The target is a UpxY family transcription antiterminator from uncultured Alistipes sp.

Target sequence: MDNDRTCWFAVRTMYRNDLNVGRYLEARGAEVFIPMHYVDVKRGGVVRRMLEPVVRNIVFVRTCRSLLDRAKEELESKWAIRLFMNRETHEPIVIPEEQMRNFIAVAGTYDDQLLFLGIGEVDYKVGERVRIIAGPFRGAYGRLLRVKGHKRVVVEVESIMAVATTYMPTQMIEKIDDDAGR

Starting nanobody, numbered sequentially: QVQLVESGGGLVQAGGSLRLSCAASGRTLSTYGMGWFRQAPGKEREFVAAIAGLSGSTYYADSVKGRFTISRDNAKNTVYLQMNSLKPEDTAVYYCAANPISTRVVSDPSRYQYWGQGTQVTVSS

All structures and outcomes described here are model predictions, not experimental measurements.

## Round 1

With Ser107Thr and Arg111Glu in CDR3, the nanobody was expected to be a much weaker binder than the starting design, which remained the reference. No reliable complex was predicted. Binder Ser107 had made no lasting contact, but Arg111 had formed a salt bridge with target Glu31, so charge repulsion was a plausible cause.

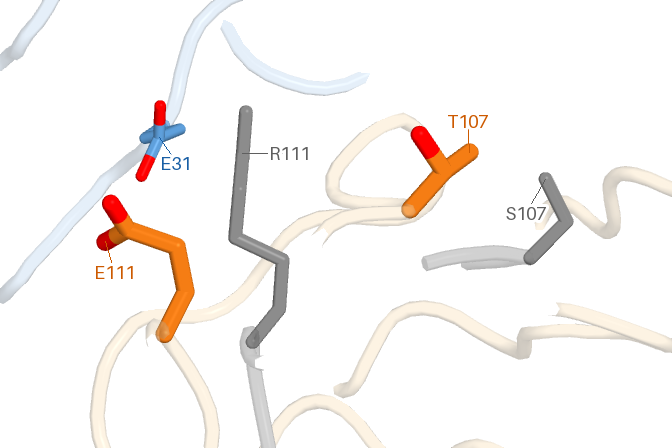
Arg111Glu and Ser107Thr with target Glu31, showing old side chains in gray, new ones in orange and target residues in blue. Each close-up shows one of several predicted models, with close polar atoms joined by dashes; some don't hold up in repeat predictions, and the text doesn't count them.

## Round 2

Ile101Phe and Ser102Gly in CDR3 gave an expected weaker binder. The phenylalanine kept isoleucine's contact with target Ile104 but traded Trp8 and Glu31 for Phe33. The glycine lost serine's hydrogen bonds to target Glu26 and the Val32 backbone. Binder Arg104 also let go of target Glu26 and Ala27, and new CDR2 contacts with Glu26 apparently did not compensate.

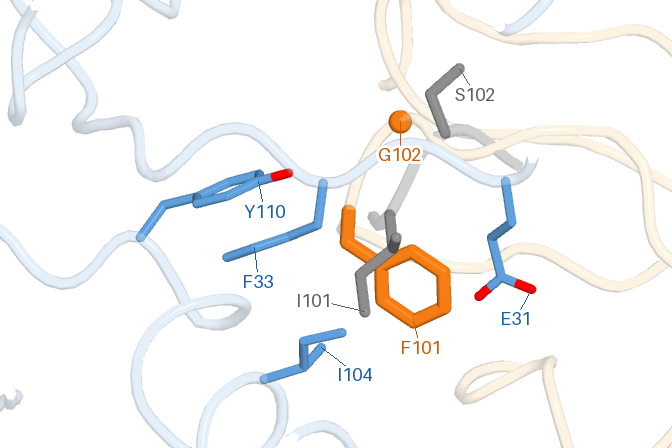
Ile101Phe and Ser102Gly with target Glu31, Phe33, Ile104 and Tyr110, the old binder overlaid on the new pose.

## Round 3

Ser55Asn alone, in CDR2, was expected to make a much weaker binder. The serine had hydrogen-bonded to target Glu26 through both backbone and side chain, whereas the variant could not be placed reliably. Asparagine is also polar, so its greater size or different geometry may have been the problem.

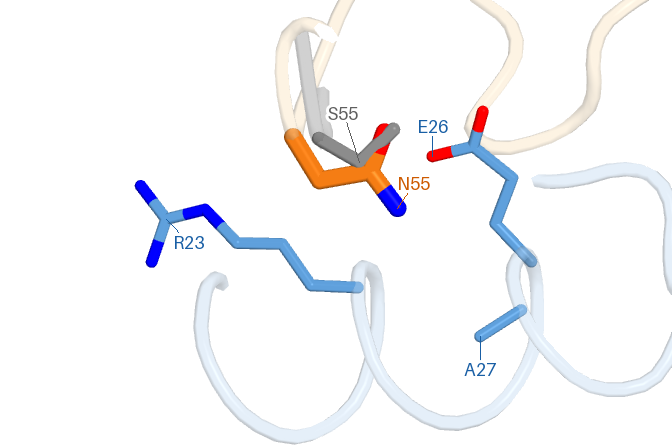
Ser55Asn with target Arg23, Glu26 and Ala27, the variant overlaid on the earlier design's pose.

## Round 4

Combining Leu54Ile in CDR2 with Arg111Met in CDR3 produced an expected much weaker binder, with no dependable pose. Binder Leu54 had rested against target Gly22 and Val32, its backbone hydrogen-bonded to Arg23. Isoleucine branches closer to the backbone, and neutral methionine cannot form the salt bridge to target Glu31. Either mutation could have been responsible.

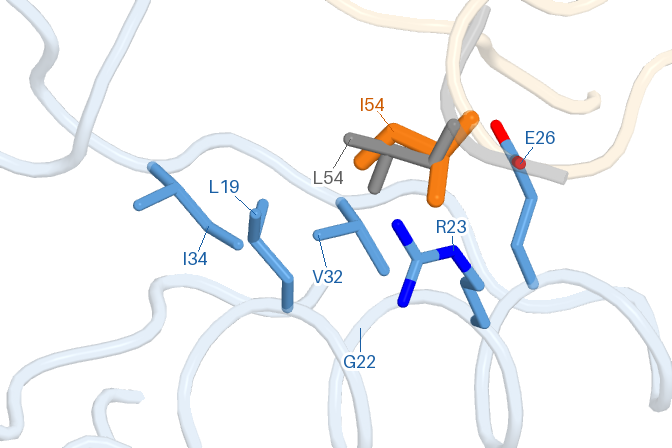
Leu54Ile with target Leu19, Gly22, Arg23, Glu26 and Val32.

## Round 5

The CDR1 pair Arg27Ser and Thr28Val was expected to yield a stronger binder and became the reference. The arginine had hydrogen-bonded to the backbone of target Thr109 and formed a salt bridge with Asp111; the serine lay against Tyr38 instead. The valine lost threonine's hydrogen bond to target Tyr38 and only grazed the ring. These contacts did not explain the gain, but the salt bridge was evidently dispensable.

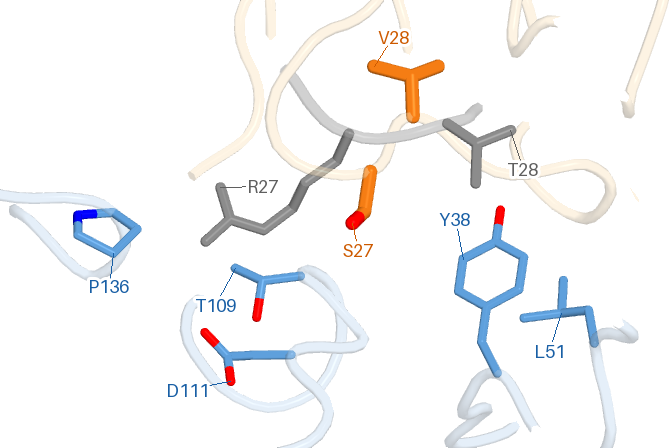
Arg27Ser and Thr28Val with target Tyr38, Thr109 and Asp111.

## Round 6

A much weaker binder was expected from Tyr32Arg in CDR1 with Tyr114Phe in CDR3. The model found no convincing complex. Binder Tyr32 had hydrogen-bonded to the backbone of target Gly108 and leaned on Tyr110, an arrangement a flexible, charged arginine might struggle to reproduce. Binder Tyr114 had no persistent contact, making position 32 the likelier cause.

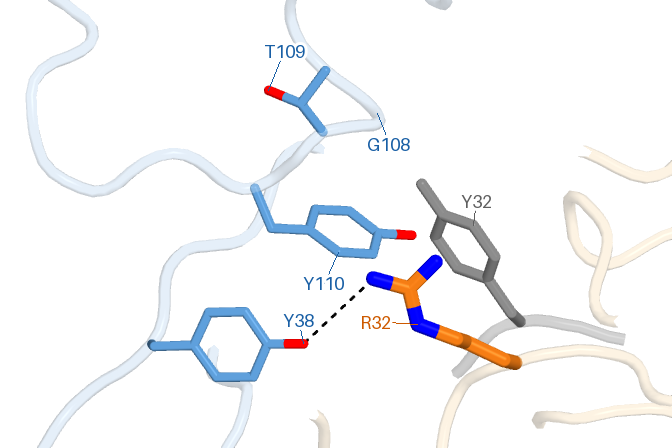
Tyr32Arg with target Tyr38, Gly108, Thr109 and Tyr110.

## Round 7

The CDR3 mutation Thr103Asn was expected to give a weaker binder. Both side chains sat against target Glu31, and binder Pro100 even gained contact with target Phe33, so the contacts left the decline unexplained.

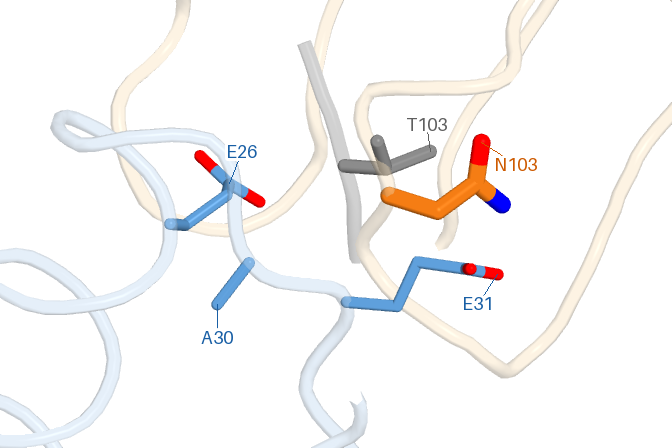
Thr103Asn with target Glu26, Ala30 and Glu31.

## Round 8

Arg111Asp in CDR3 made for an expected much weaker binder, without a trustworthy pose. It replaced the salt-bridge partner of target Glu31 with a like charge. Here position 111 changed alone, and together with the glutamate and methionine variants the result suggested that this acidic site needed a positive partner.

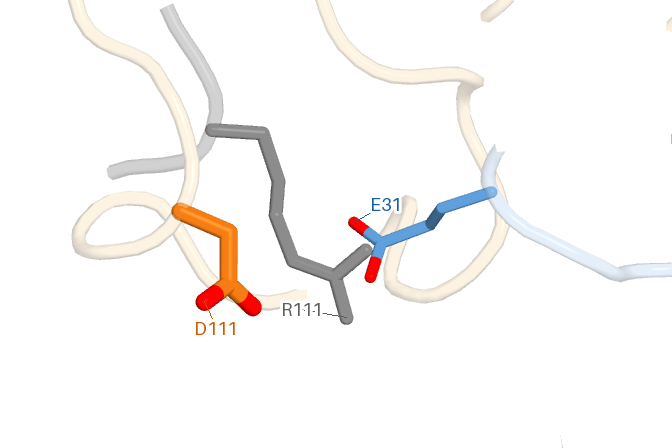
Arg111Asp with target Glu31.

## Round 9

With Gln113Tyr in CDR3, the design was expected to be a stronger binder, and it became the reference. The glutamine had only brushed target Ile104, whereas the tyrosine settled against it. Binder Pro100 also gained contact with target Phe33. The broad aromatic ring probably covered this hydrophobic helix surface better than a polar amide could.

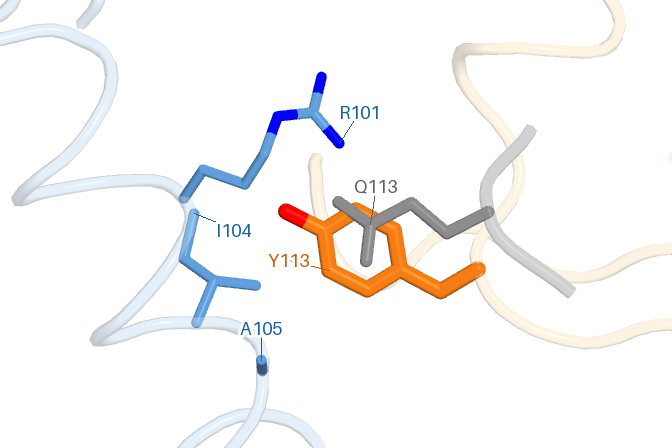
Gln113Tyr with target Arg101, Ile104 and Ala105.

## Round 10

Leu54Ile in CDR2 and Ser102Leu in CDR3 together gave an expected weaker binder. The isoleucine still touched target Arg23 but lost Gly22, Val32 and the backbone hydrogen bond to Arg23. The new leucine kept its backbone pairing with target Val32 and added packing against Glu26 and Val32. However, binder Ser55 lost its hydrogen bonds to target Glu26, and binder Thr31 its bond to target Tyr110. CDR2 appeared to have been unseated, though either mutation might have done it.

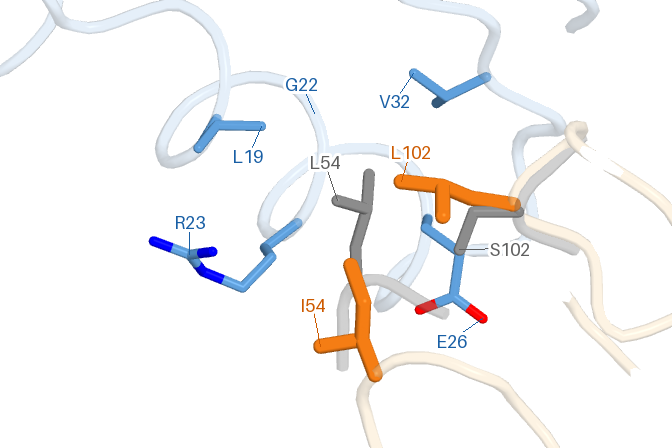
Ser102Leu and Leu54Ile with target Gly22, Arg23, Glu26 and Val32.

## Round 11

On its own, Leu54Val in CDR2 was expected to produce a weaker binder. The valine stayed against target Gly22 and Arg23 but no longer reached Val32, and the backbone hydrogen bond to Arg23 disappeared. Since isoleucine had lost the same contacts, the site seemed to suit leucine's branching farther from the backbone.

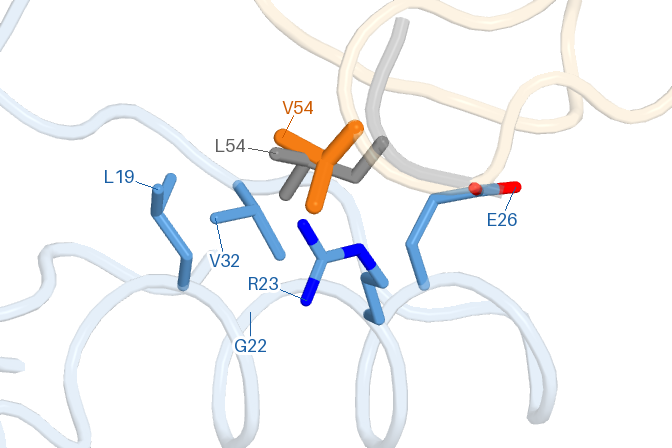
Leu54Val with target Gly22, Arg23, Glu26 and Val32.

## Round 12

The variant carrying Tyr32Thr in CDR1 and Arg104Tyr in CDR3 was expected to be a much weaker binder. The short threonine lost the hydrogen bond to the target Gly108 backbone and scarcely reached Tyr110, which also lost its bond to binder Thr31. The new tyrosine lay along target Gly29, Ala30 and Glu31, giving up arginine's contact with Glu26 and hydrogen bond to the Ala27 backbone. CDR2 gained contacts, but probably too little to offset losses in both other loops.

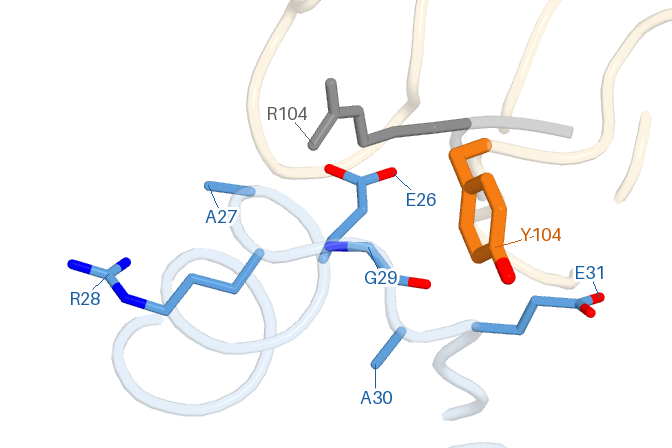
Arg104Tyr with target Glu26, Ala27, Gly29, Ala30 and Glu31.

## Round 13

Thr31Tyr in CDR1 with Pro100Trp in CDR3 led to an expected much weaker binder. The tyrosine exchanged a hydrogen bond to target Tyr110 for packing against Leu19, Met36 and Leu51. The tryptophan kept proline's contacts with target Phe33 and Ile104 and added Gly108. Meanwhile, binder Tyr32 and Arg104 lost their hydrogen bonds to the target backbone. The added bulk may have displaced these neighbors.

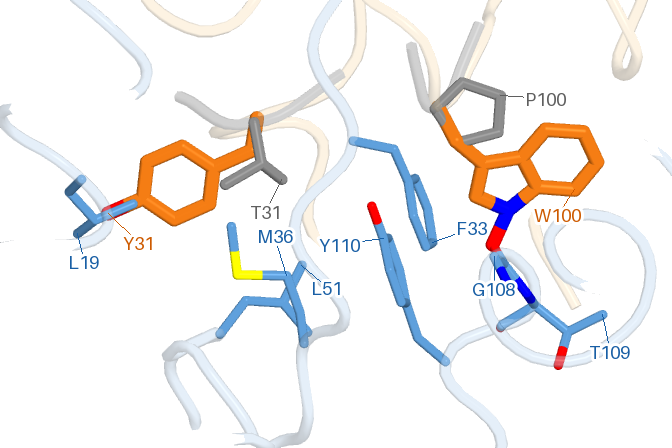
Pro100Trp and Thr31Tyr with target Leu19, Phe33, Met36, Leu51, Gly108 and Tyr110.

## Round 14

Ser27Thr in CDR1 and Ile101Ser in CDR3 gave an expected stronger binder, which became the reference. Binder position 27 traded a backbone hydrogen bond to target Tyr38 for a bond to the Thr109 backbone. The new serine gave up isoleucine's packing on target Trp8 and Ile104 but hydrogen-bonded to Glu31, as binder Asn99 now did too. Binder Ala52 and Leu54 also gained contacts with target Glu26. A small hydroxyl plausibly suited the Glu31 carboxylate better than isoleucine or phenylalanine, although neither mutation was tested alone.

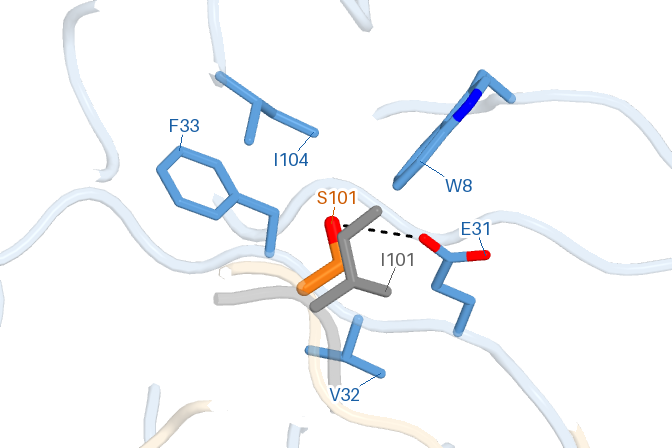
Ile101Ser with target Trp8, Glu31, Val32, Phe33 and Ile104.

## Round 15

A much weaker binder was expected when Tyr32Phe in CDR1 joined Leu54Ile in CDR2. The phenylalanine still met target Tyr110 but, lacking a hydroxyl, lost the bond to the Gly108 backbone. The isoleucine kept only its contact with target Arg23, losing Gly22, Glu26, Val32 and the backbone hydrogen bonds. Binder Thr27 also released target Thr109. Both conservative mutations thus removed specific interactions, and both may have contributed.

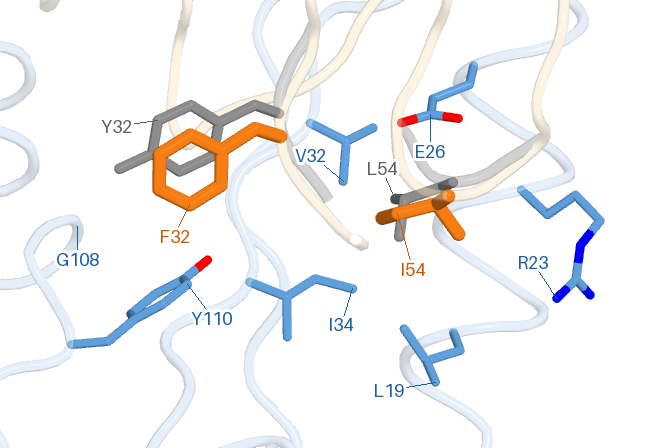
Leu54Ile and Tyr32Phe with target Arg23, Glu26, Val32, Gly108 and Tyr110.

## Round 16

Val28Ile and Thr31Asp in CDR1 were expected to make a weaker binder. The valine had by then nestled against target Tyr38 and Tyr110, but the isoleucine met only Tyr38. The aspartate lost threonine's hydrogen bond to target Tyr110 and merely skimmed Met36 and Leu51, a nonpolar setting that probably disfavored a charge. Binder Thr27 again lost its bond to target Thr109.

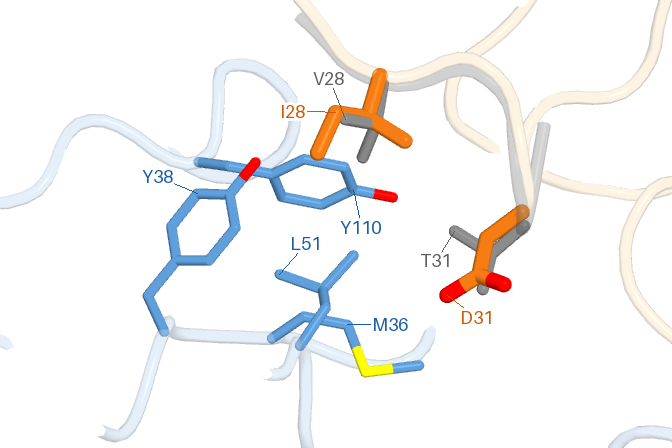
Val28Ile and Thr31Asp with target Met36, Tyr38, Leu51 and Tyr110.

## Round 17

With Pro100Val and Tyr113Gln in CDR3, the design was expected to be a much weaker binder. The valine formed a backbone hydrogen bond to target Tyr110 but lost proline's packing against Ile104 and Gly108. The tyrosine had covered target Arg101, Ile104 and Ala105 and hydrogen-bonded to the Arg101 backbone; the glutamine held none of these. Binder Asn99 and Thr103 also lost hydrogen bonds to target Glu31 and Ala30, respectively. The reversal agreed with round 9, although losing the rigid proline may have added to the cost.

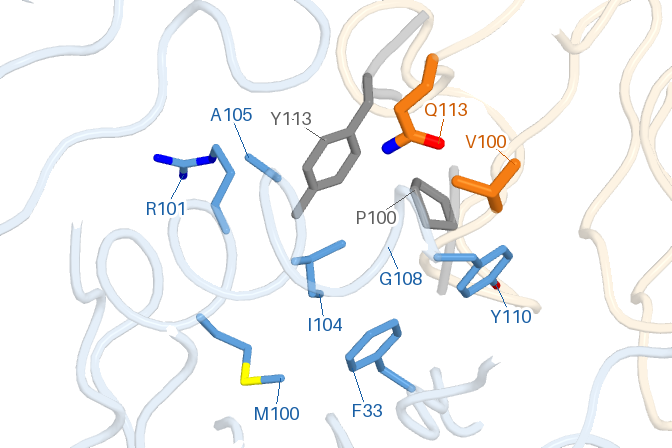
Pro100Val and Tyr113Gln with target Arg101, Ile104, Ala105, Gly108 and Tyr110.

## Round 18

The CDR2 pair Leu54Ile and Ser55Phe yielded an expected much weaker binder. The isoleucine left leucine's site for target Leu19, while the phenylalanine lay over Gly22, Arg23 and Glu26 without serine's hydrogen bonds. Binder Ser102 also lost its bond to target Glu26. The ring seemed to have taken leucine's place at the expense of the polar network around that glutamate.

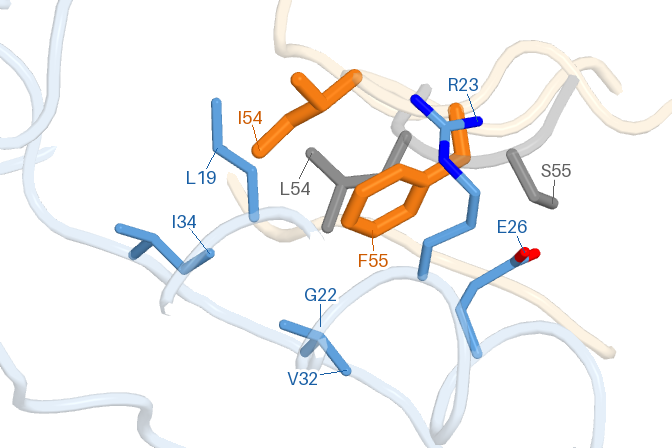
Leu54Ile and Ser55Phe with target Leu19, Gly22, Arg23, Glu26 and Val32.

## What the predictions favor

The best design came from round 14 and differed from the start by Arg27Thr, Thr28Val, Ile101Ser and Gln113Tyr. It was expected to be a much stronger binder than the starting nanobody, and its interface was predicted with confidence.

Final sequence: QVQLVESGGGLVQAGGSLRLSCAASGTVLSTYGMGWFRQAPGKEREFVAAIAGLSGSTYYADSVKGRFTISRDNAKNTVYLQMNSLKPEDTAVYYCAANPSSTRVVSDPSRYYYWGQGTQVTVSS

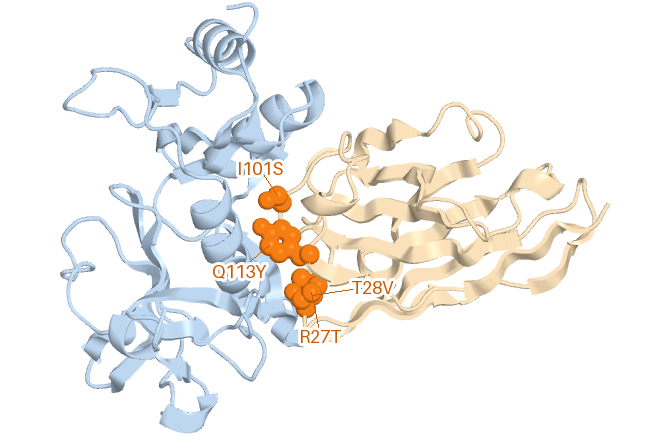
The whole final complex, with the target in pale blue, the binder in pale orange and side chains that differ from the start as orange spheres.

The predictions favored polar partners for the target's glutamates. Target Glu26 took hydrogen bonds from the small binder residues Ser55 and Ser102, while target Glu31 engaged binder Asn99, Ser101 and Thr103. Binder Arg111 supplied a positive charge, bridging target Glu31 and Glu97 despite the nearby like charge of Arg62.

Around these, shape mattered. The models favored binder Leu54 against target Gly22, Arg23 and Val32, and binder Pro100 and aromatic Tyr113 against the helix bearing target Ile104. In CDR1, compact Thr27, Val28 and Thr31 fitted beside target Tyr38, Thr109 and Tyr110, while binder Tyr32 offered a ring to Tyr110 and a hydroxyl to the Gly108 backbone.

The clearest mutations to avoid in the binder, each tested alone, were aspartate at 111, asparagine at 55 or 103, and valine at 54. Paired mutations also argued against isoleucine at 54, replacing Tyr32, and bulky rings at 31, 55 or 100. Extra packing was generally not favored when it cost existing hydrogen bonds.